# Redesigning a minibinder against an HTH hxlR-type protein

The target is an HTH hxlR-type domain-containing protein from Actinomycetes.

Target sequence: MPLRSDWSGNVCPIARGIDAVGDPWVLLILREVLAGARRFDDFKRRLDAADNVLSSRLSGMVSAGLLEARPYTTGPRPRVEYFPTRAATDALPILQAYAAWAHEHRPSENETPAFTVICGACGVASDRSEVCEHCGALLDVDHEVAWRRPGPWEGRLVTLG

Starting minibinder: MSFLEMVEEFYKKLDEAEDVEAAKAIKKVMLRGFDKYSDAFDERAEELMKKNPNKALEEKLREVGENMNGYQNKVFEVYFKKKYELLKKEEQ

Folding the sequences together gives this model.
Amino acid sequence: MPLRSDWSGNVCPIARGIDAVGDPWVLLILREVLAGARRFDDFKRRLDAADNVLSSRLSGMVSAGLLEARPYTTGPRPRVEYFPTRAATDALPILQAYAAWAHEHRPSENETPAFTVICGACGVASDRSEVCEHCGALLDVDHEVAWRRPGPWEGRLVTLG
Amino acid sequence: MSFLEMVEEFYKKLDEAEDVEAAKAIKKVMLRGFDKYSDAFDERAEELMKKNPNKALEEKLREVGENMNGYQNKVFEVYFKKKYELLKKEEQ
Repeated sequence: MPLRSDWSGNVCPIARGIDAVGDPWVLLILREVLAGARRFDDFKRRLDAADNVLSSRLSGMVSAGLLEARPYTTGPRPRVEYFPTRAATDALPILQAYAAWAHEHRPSENETPAFTVICGACGVASDRSEVCEHCGALLDVDHEVAWRRPGPWEGRLVTLG
Repeated sequence: MSFLEMVEEFYKKLDEAEDVEAAKAIKKVMLRGFDKYSDAFDERAEELMKKNPNKALEEKLREVGENMNGYQNKVFEVYFKKKYELLKKEEQ
């Protein structure tokens, strides 16, 4: 069953944005690729998605210009790694906005440690999605933003890009 | 290379960094290394808990994860101090 209508031609830019990245698996793949996942098996370990769903979404994201598939390694089997494009890295504040919204409106006691956005200029935790309230730096890949993420056993700092 | 050897190599390389771009590159490599060790640990920990779930094992596994997290926090702290020092030198 299709999840949504085609809004790629909609006059509203919010609708066009939703058309491009408003799929739950696309958003979760964006989260993981920005956090360093590159290979199908990385995404499979980090996401609880069926192989065909994951394969379909990765392929669609390449076709949509969010990811670039690059051949890698010199082994006997061809393999690809998925790298974020500029369009994908520019989606980082969208993910941070989801987190900020959820912290306010959908808090969870199971979030241990709490997901935290760390400003790349000053190193201080920020509650914002786009601009650090402490020093004014942008919270994006170009300015070394980092995340502390909850993990299955403990949280960790994550490089983005 | 062991986890602790990786951490010590990071501190050695960071101390030798001559500018901010070198420090950024060293930090990036180090945090990717942490990611790989953390992913391998998480995978193995899940396998052990599925095979023999028990509370003592779970507590020990969380302690290991917490210790790894402590090393990451220290690495990030040391990086920011070095970055600040290098930025001040570039101003002079």

All structures and outcomes here are computed predictions, not experimental measurements.

## 1. Positions 24, 69 and 80

This mutant swaps K to R at position 24, N to A at position 69 and F to N at position 80, and it ranks worse than the starting design, our incumbent.

In the incumbent, K24 on helix 2 lies against target E144. On helix 3, N69 meets target E154 and F80 covers target G120 and G123. The mutant cannot be placed reliably, so its contacts are unknown. Glycines expose backbone that suits a flat ring, making the loss of F80 a plausible cost, but the three swaps cannot be separated here.

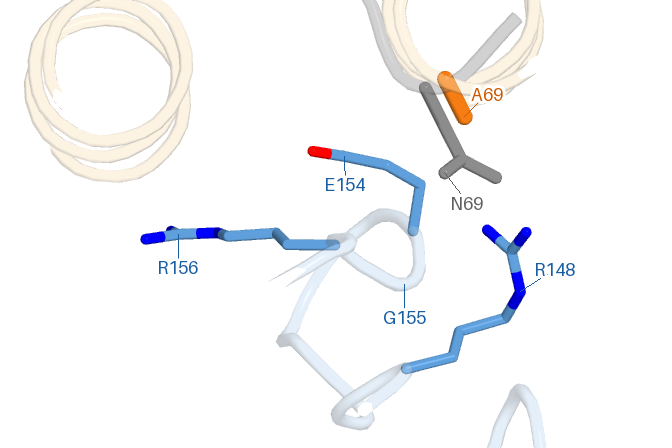
N to A at binder position 69, with the old side chain gray, the new one orange, and target R148, E154, G155 and R156 blue. Each close-up shows one of several predicted models, with close polar atoms joined by dashes; the text counts only contacts that most of the models share.

## 2. Positions 42 and 45

With D to Q at position 42 and A to F at position 45, the design ranks worse than the incumbent.

Binder D42 rests against target P152 and W153 and forms a salt bridge with R156. Binder A45, a turn further along helix 2, touches the same tryptophan. Glutamine gives up the charge, and phenylalanine needs much more room than a methyl group. Either could be why no dependable binding mode emerges.

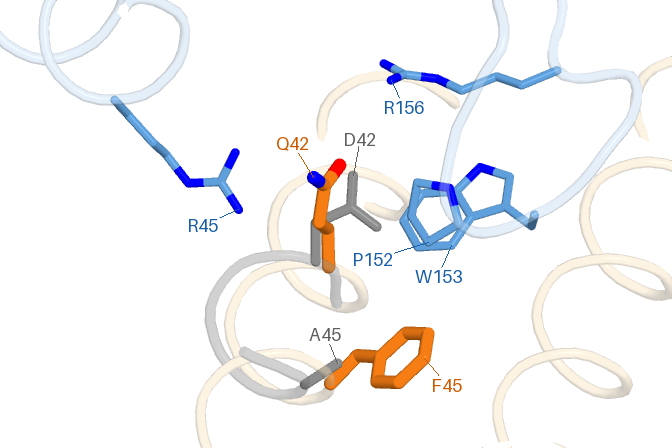
D to Q at position 42 and A to F at position 45, beside target R45, P152, W153 and R156.

## 3. Positions 27, 35 and 42

Here the swaps are K to N at position 27, D to E at position 35 and D to Y at position 42. The mutant ranks worse.

Binder K27 pairs with target E144, and binder D42 with target R156. Neither neutral replacement can keep its salt bridge. Binder D35, which only grazes target A35 and R156, stays acidic but grows longer. Lost charge pairing is a reasonable explanation, though the mutant's placement is too uncertain to confirm it.

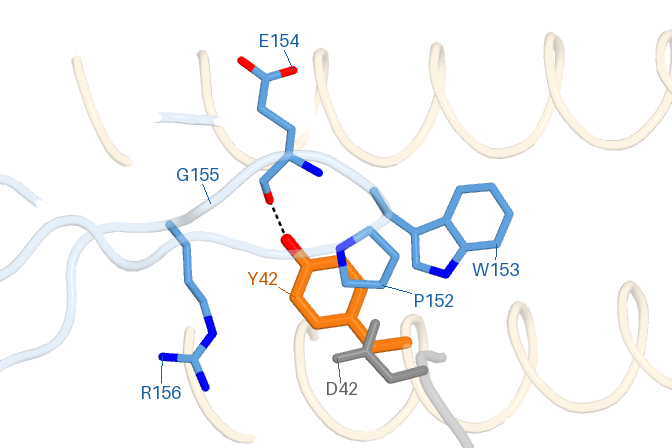
D to Y at position 42, with the target stretch from P152 to R156.

## 4. Position 35

A single swap, D to A at position 35, ranks worse than the incumbent.

The aspartate makes only glancing contact with target A35 and R156, yet without it the binder has no well-defined position. Those contacts alone do not explain the result. Perhaps a negative charge near target R156 helps even without a close pairing.

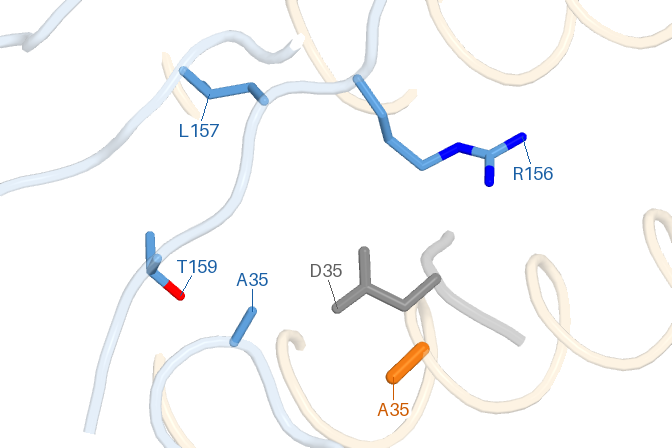
D to A at binder position 35, near target A35, R156, L157 and T159.

## 5. Positions 49, 72 and 79

Combining M to K at position 49, Q to V at position 72 and Y to L at position 79 gives a mutant that ranks far worse.

Binder M49 lies against target W153, Q72 hydrogen-bonds to the backbone of target L157, and Y79 both touches and hydrogen-bonds to target E144. Valine and leucine side chains cannot make those bonds, and lysine replaces a nonpolar partner of the tryptophan with a charged one. There is no trustworthy model of the new complex, and the damage may come from any or all of the swaps.

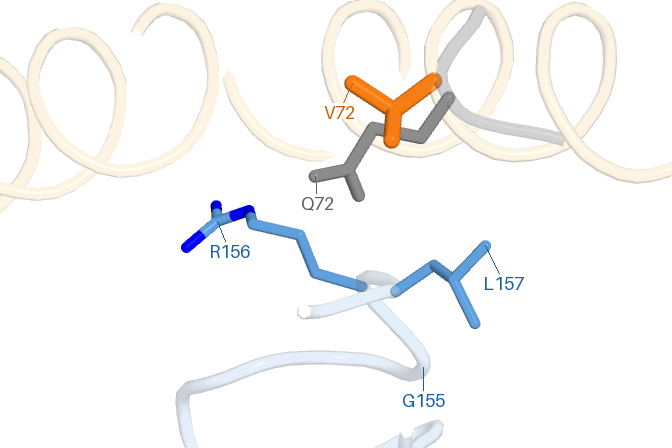
Q to V at position 72, alongside target G155, R156 and L157.

## 6. Position 69

Taken alone, N to A at position 69 ranks about the same, and the incumbent stays.

Alanine still touches target E154, and binder F80 picks up a contact with target A121. The amide therefore seems dispensable in this background. That points to the swaps at 24 or 80, or their combination with this one, as the trouble in mutant 1.

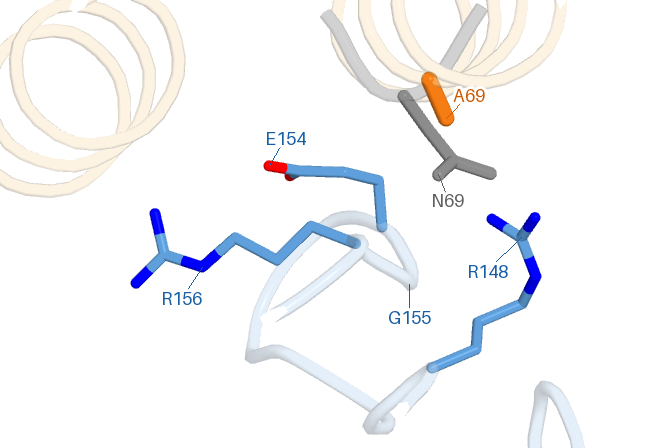
N to A at position 69, among target R148, E154, G155 and R156.

## 7. Positions 35 and 45

This mutant carries D to W at position 35 and A to E at position 45, and it ranks worse.

A bulky indole replaces the acid near target R156, while a longer, charged side chain replaces the methyl group against target W153. The prediction does not settle on a complex. The result fits a preference for an acid at 35 and a small residue at 45, without isolating either.

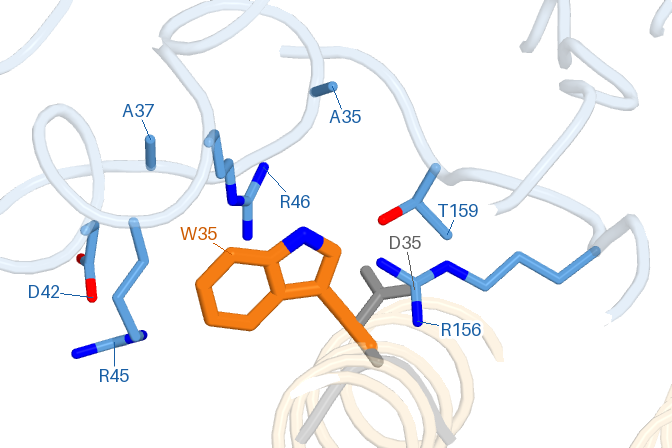
D to W at binder position 35, overlaid on the incumbent's pose, with target residues including A35, R45, R46 and R156.

## 8. Position 43

Swapping E to Q at position 43 leaves the ranking essentially unchanged, and the swap is not kept.

Binder E43, on helix 2, has no consistent partner on the target, and the glutamine only brushes target R45. This looks like a rim position where the charge matters little.

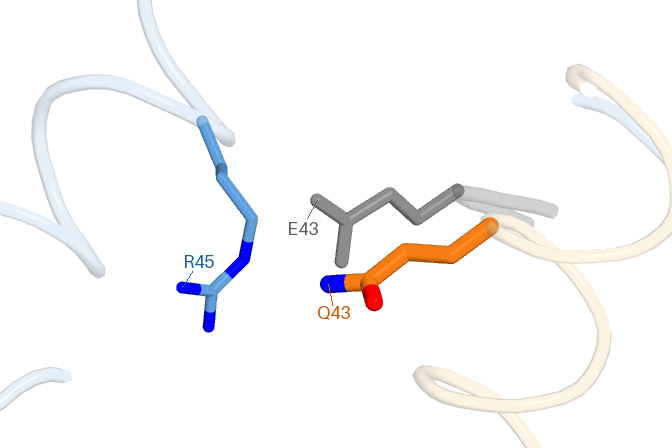
E to Q at position 43, with target R45.

## 9. Position 69

With N to K at position 69, the mutant ranks about level with the incumbent, which keeps its place.

The lysine lies along target R148 and forms a salt bridge with E154, while binder F80 gains contact with target A121. However, binder D42 loses touch with target P152, and binder F76 with target A146. The gains and losses may cancel, or the position may simply be tolerant, as alanine suggested. A new salt bridge does not guarantee a better design.

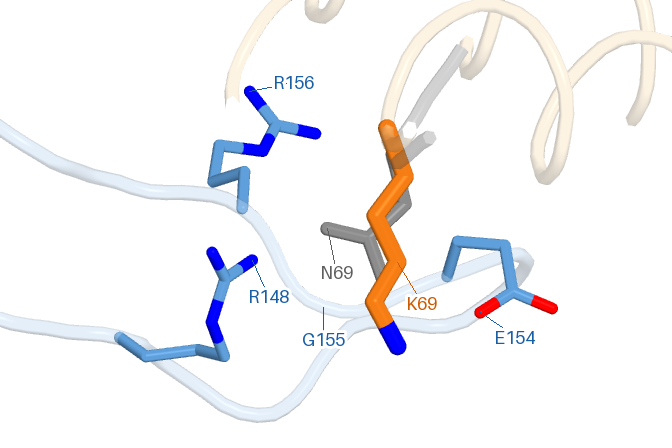
N to K at position 69, beside target R148, E154, G155 and R156.

## 10. Positions 27, 62 and 83

The swaps K to Y at position 27, R to M at position 62 and K to S at position 83 together rank far worse.

In the incumbent, K27 and K83 both form salt bridges with target E144, and K83 also hydrogen-bonds to the backbone of target G120. Binder R62 leans on target W153 and hydrogen-bonds to the backbone of P152. Removing these positive side chains probably loosens both ends of the interface at once, which would explain why the mutant finds no convincing placement.

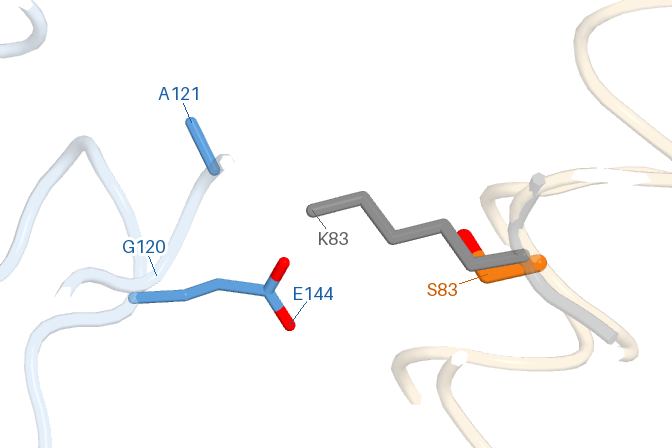
K to S at position 83, overlaid on the incumbent's pose, with target G120, A121 and E144.

## 11. Position 45

On its own, A to L at position 45 ranks far worse than the incumbent.

Binder A45 meets target W153 in a cradle that includes binder F41, M49 and L61. Leucine would ordinarily suit a tryptophan, but here the complex becomes uncertain, and the likeliest reading is that it takes space the indole needs. The mutants carrying phenylalanine or glutamate here also fall behind, though their accompanying swaps prevent a clean comparison by size.

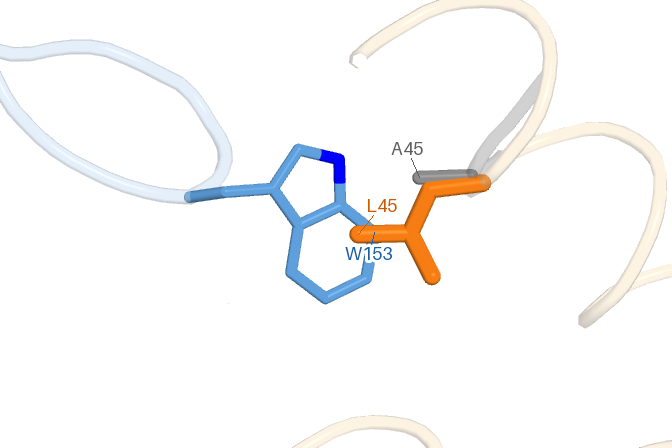
A to L at position 45, overlaid on the incumbent's pose, with target W153.

## 12. Positions 38, 41 and 80

This mutant swaps S to K at position 38, F to V at position 41 and F to Y at position 80. It ranks better and becomes the incumbent, with all three swaps carried forward.

K38 keeps the serine's contact with target R156 and reaches further, hydrogen-bonding to the backbone of W153 and G155. An amine on a long tether suits the exposed carbonyls of a loop. Binder Y80 still covers target G120 and G123 and adds a hydrogen bond to the backbone of C119. Binder V41 gives up the phenylalanine's contact with target W153.

Elsewhere, binder E46 now meets that tryptophan, N69 hydrogen-bonds to the backbone of target E154, and D42 loses target P152. The new backbone bonds plausibly drive the gain, but no single swap can claim it.

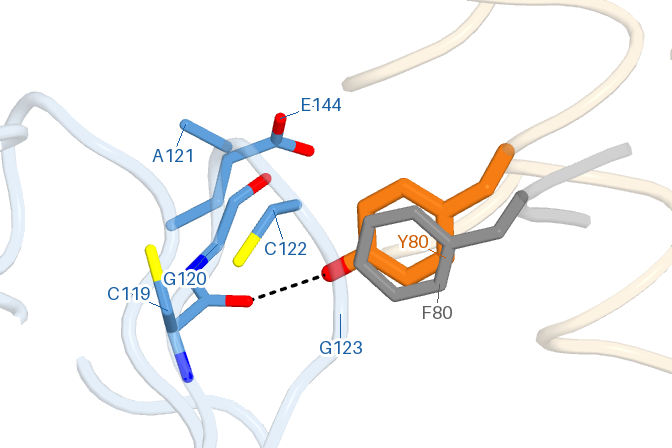
F to Y at position 80, with target C119 through G123 and E144.

## 13. Positions 65 and 66

With G to A at position 65 and E to R at position 66, the design ranks better, and both swaps pass into the incumbent.

On helix 3, G65 scarcely reaches target W153 and E154, whereas alanine sits against both. Alanine also generally stabilizes a helix relative to glycine. Binder E66 holds a negative charge close to target E154, and arginine keeps the contact while turning that repulsion into a salt bridge. Both changes make chemical sense, and their shares of the gain are unknown.

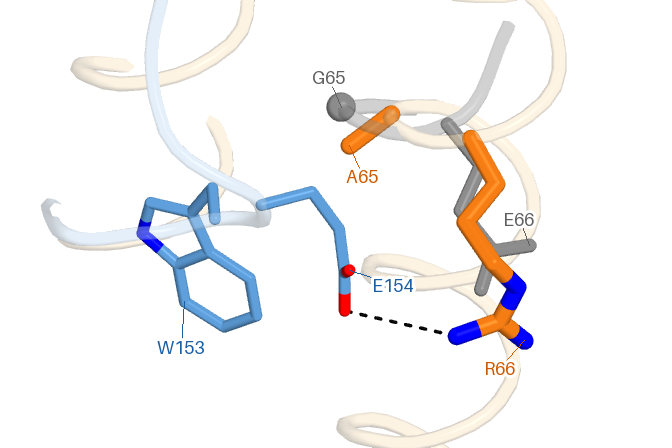
G to A at position 65 and E to R at position 66, with target W153 and E154.

## 14. Position 77

A single swap, E to P at position 77, ranks better and gives the new incumbent.

The glutamate has no persistent target contact, while the proline rests against target C122. Binder N69 and Q72 gain hydrogen bonds to target R148, and N69 also lies against it. In exchange, K24 leaves target E144, and Y80 loses its bond to target C119 and its contact with G123.

Proline usually strains a helix because it lacks a backbone NH. Here it may adjust helix 3 in a way that suits the target, which would account for the changes beyond position 77. The bond from Y80 is evidently not essential.

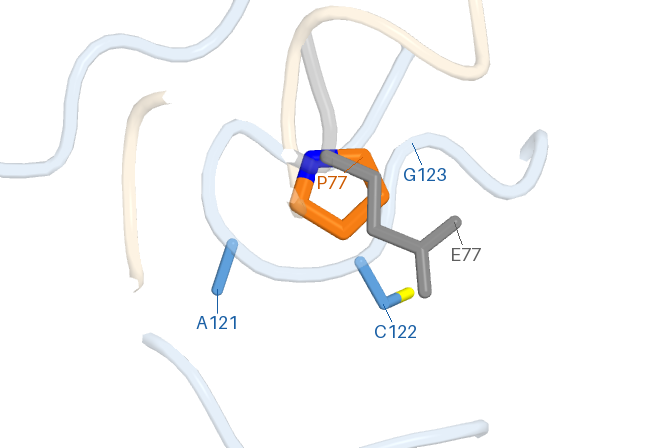
E to P at position 77, with the previous binder overlaid on the new pose beside target A121, C122 and G123.

## 15. Positions 69 and 76

Pairing N to A at position 69 with F to L at position 76 gives a mutant that ranks far worse, so the incumbent stands.

By now binder N69 hydrogen-bonds to target R148 and the backbone of E154, whereas alanine only skims E154, G155 and R156. Binder F76 spreads across target I118, G120, G123, A146 and L157, of which leucine retains only L157.

The binder also shifts. Its R62 loses a salt bridge with target E154, Q72 its bond to target R148, and P77 its contact with target C122. Binder K24 returns to target E144, and binder R32 bonds to the backbone of target L34 but comes near the like charge of target R38.

Losing the ring is a likely cause. Still, mutant 6 does not clear the alanine, because N69 makes bonds here that it lacks in the starting design.

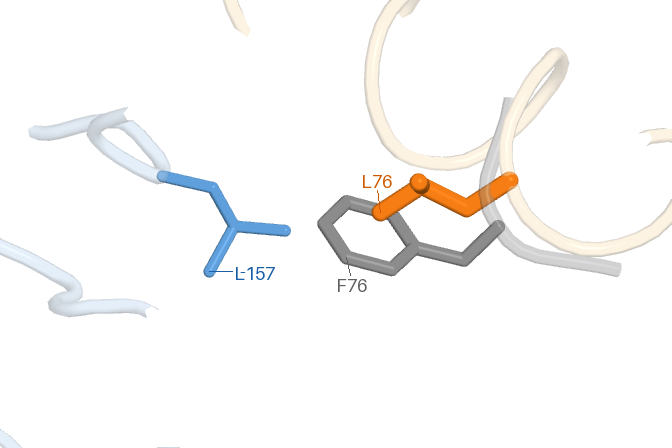
F to L at position 76, with the incumbent overlaid on the mutant's pose beside target L157.

## The final design

The best design is mutant 14, which ranks far better than the start and has a confidently predicted interface. It carries K38, V41 and Y80 from mutant 12, A65 and R66 from mutant 13, and its own P77.

Final sequence: MSFLEMVEEFYKKLDEAEDVEAAKAIKKVMLRGFDKYKDAVDERAEELMKKNPNKALEEKLREVARNMNGYQNKVFPVYYKKKYELLKKEEQ

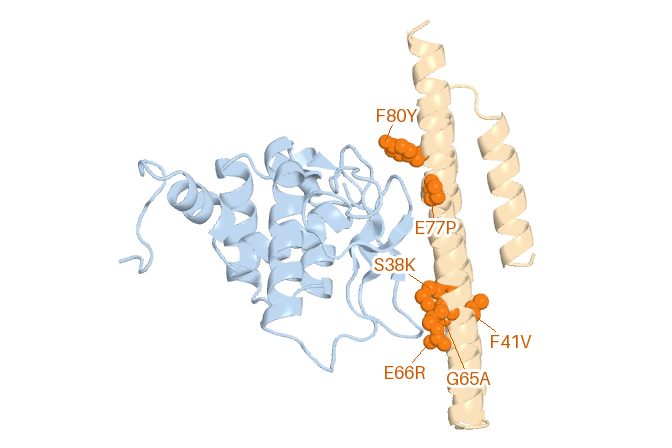
The whole final complex, with the target pale blue, the binder pale orange and side chains that differ from the start as orange spheres.

## What this target wants from a binder

The predictions favor a close-fitting cradle for target W153, formed by binder D42, A45, E46, M49, E58, L61, R62 and A65. Alanine suits both 45 and 65, and added bulk at 45 is the clearest thing to avoid.

Around that cradle, they favor complementary charges: binder D35 and D39 for target R156, R62 and R66 for target E154, and K38 reaching the target's loop backbone. At the other end, target E144 is served by binder K27 and K83 and the hydroxyl of Y79. Mutants that strip out such charges rank worse, though mostly alongside other swaps, and an acid facing E154 appears best avoided.

Along helix 3, the favored design offers amides at 69, 72 and 73 to hydrogen-bond with target R148, and a broad aromatic ring at 76 for the patch around target I118, A146 and L157. Binder P77 and Y80 meet the target loop at C122 and A121. Position 43 looks tolerant in the starting design, but tolerance is worth retesting whenever the interface changes, since a seemingly spare residue such as N69 can acquire new partners.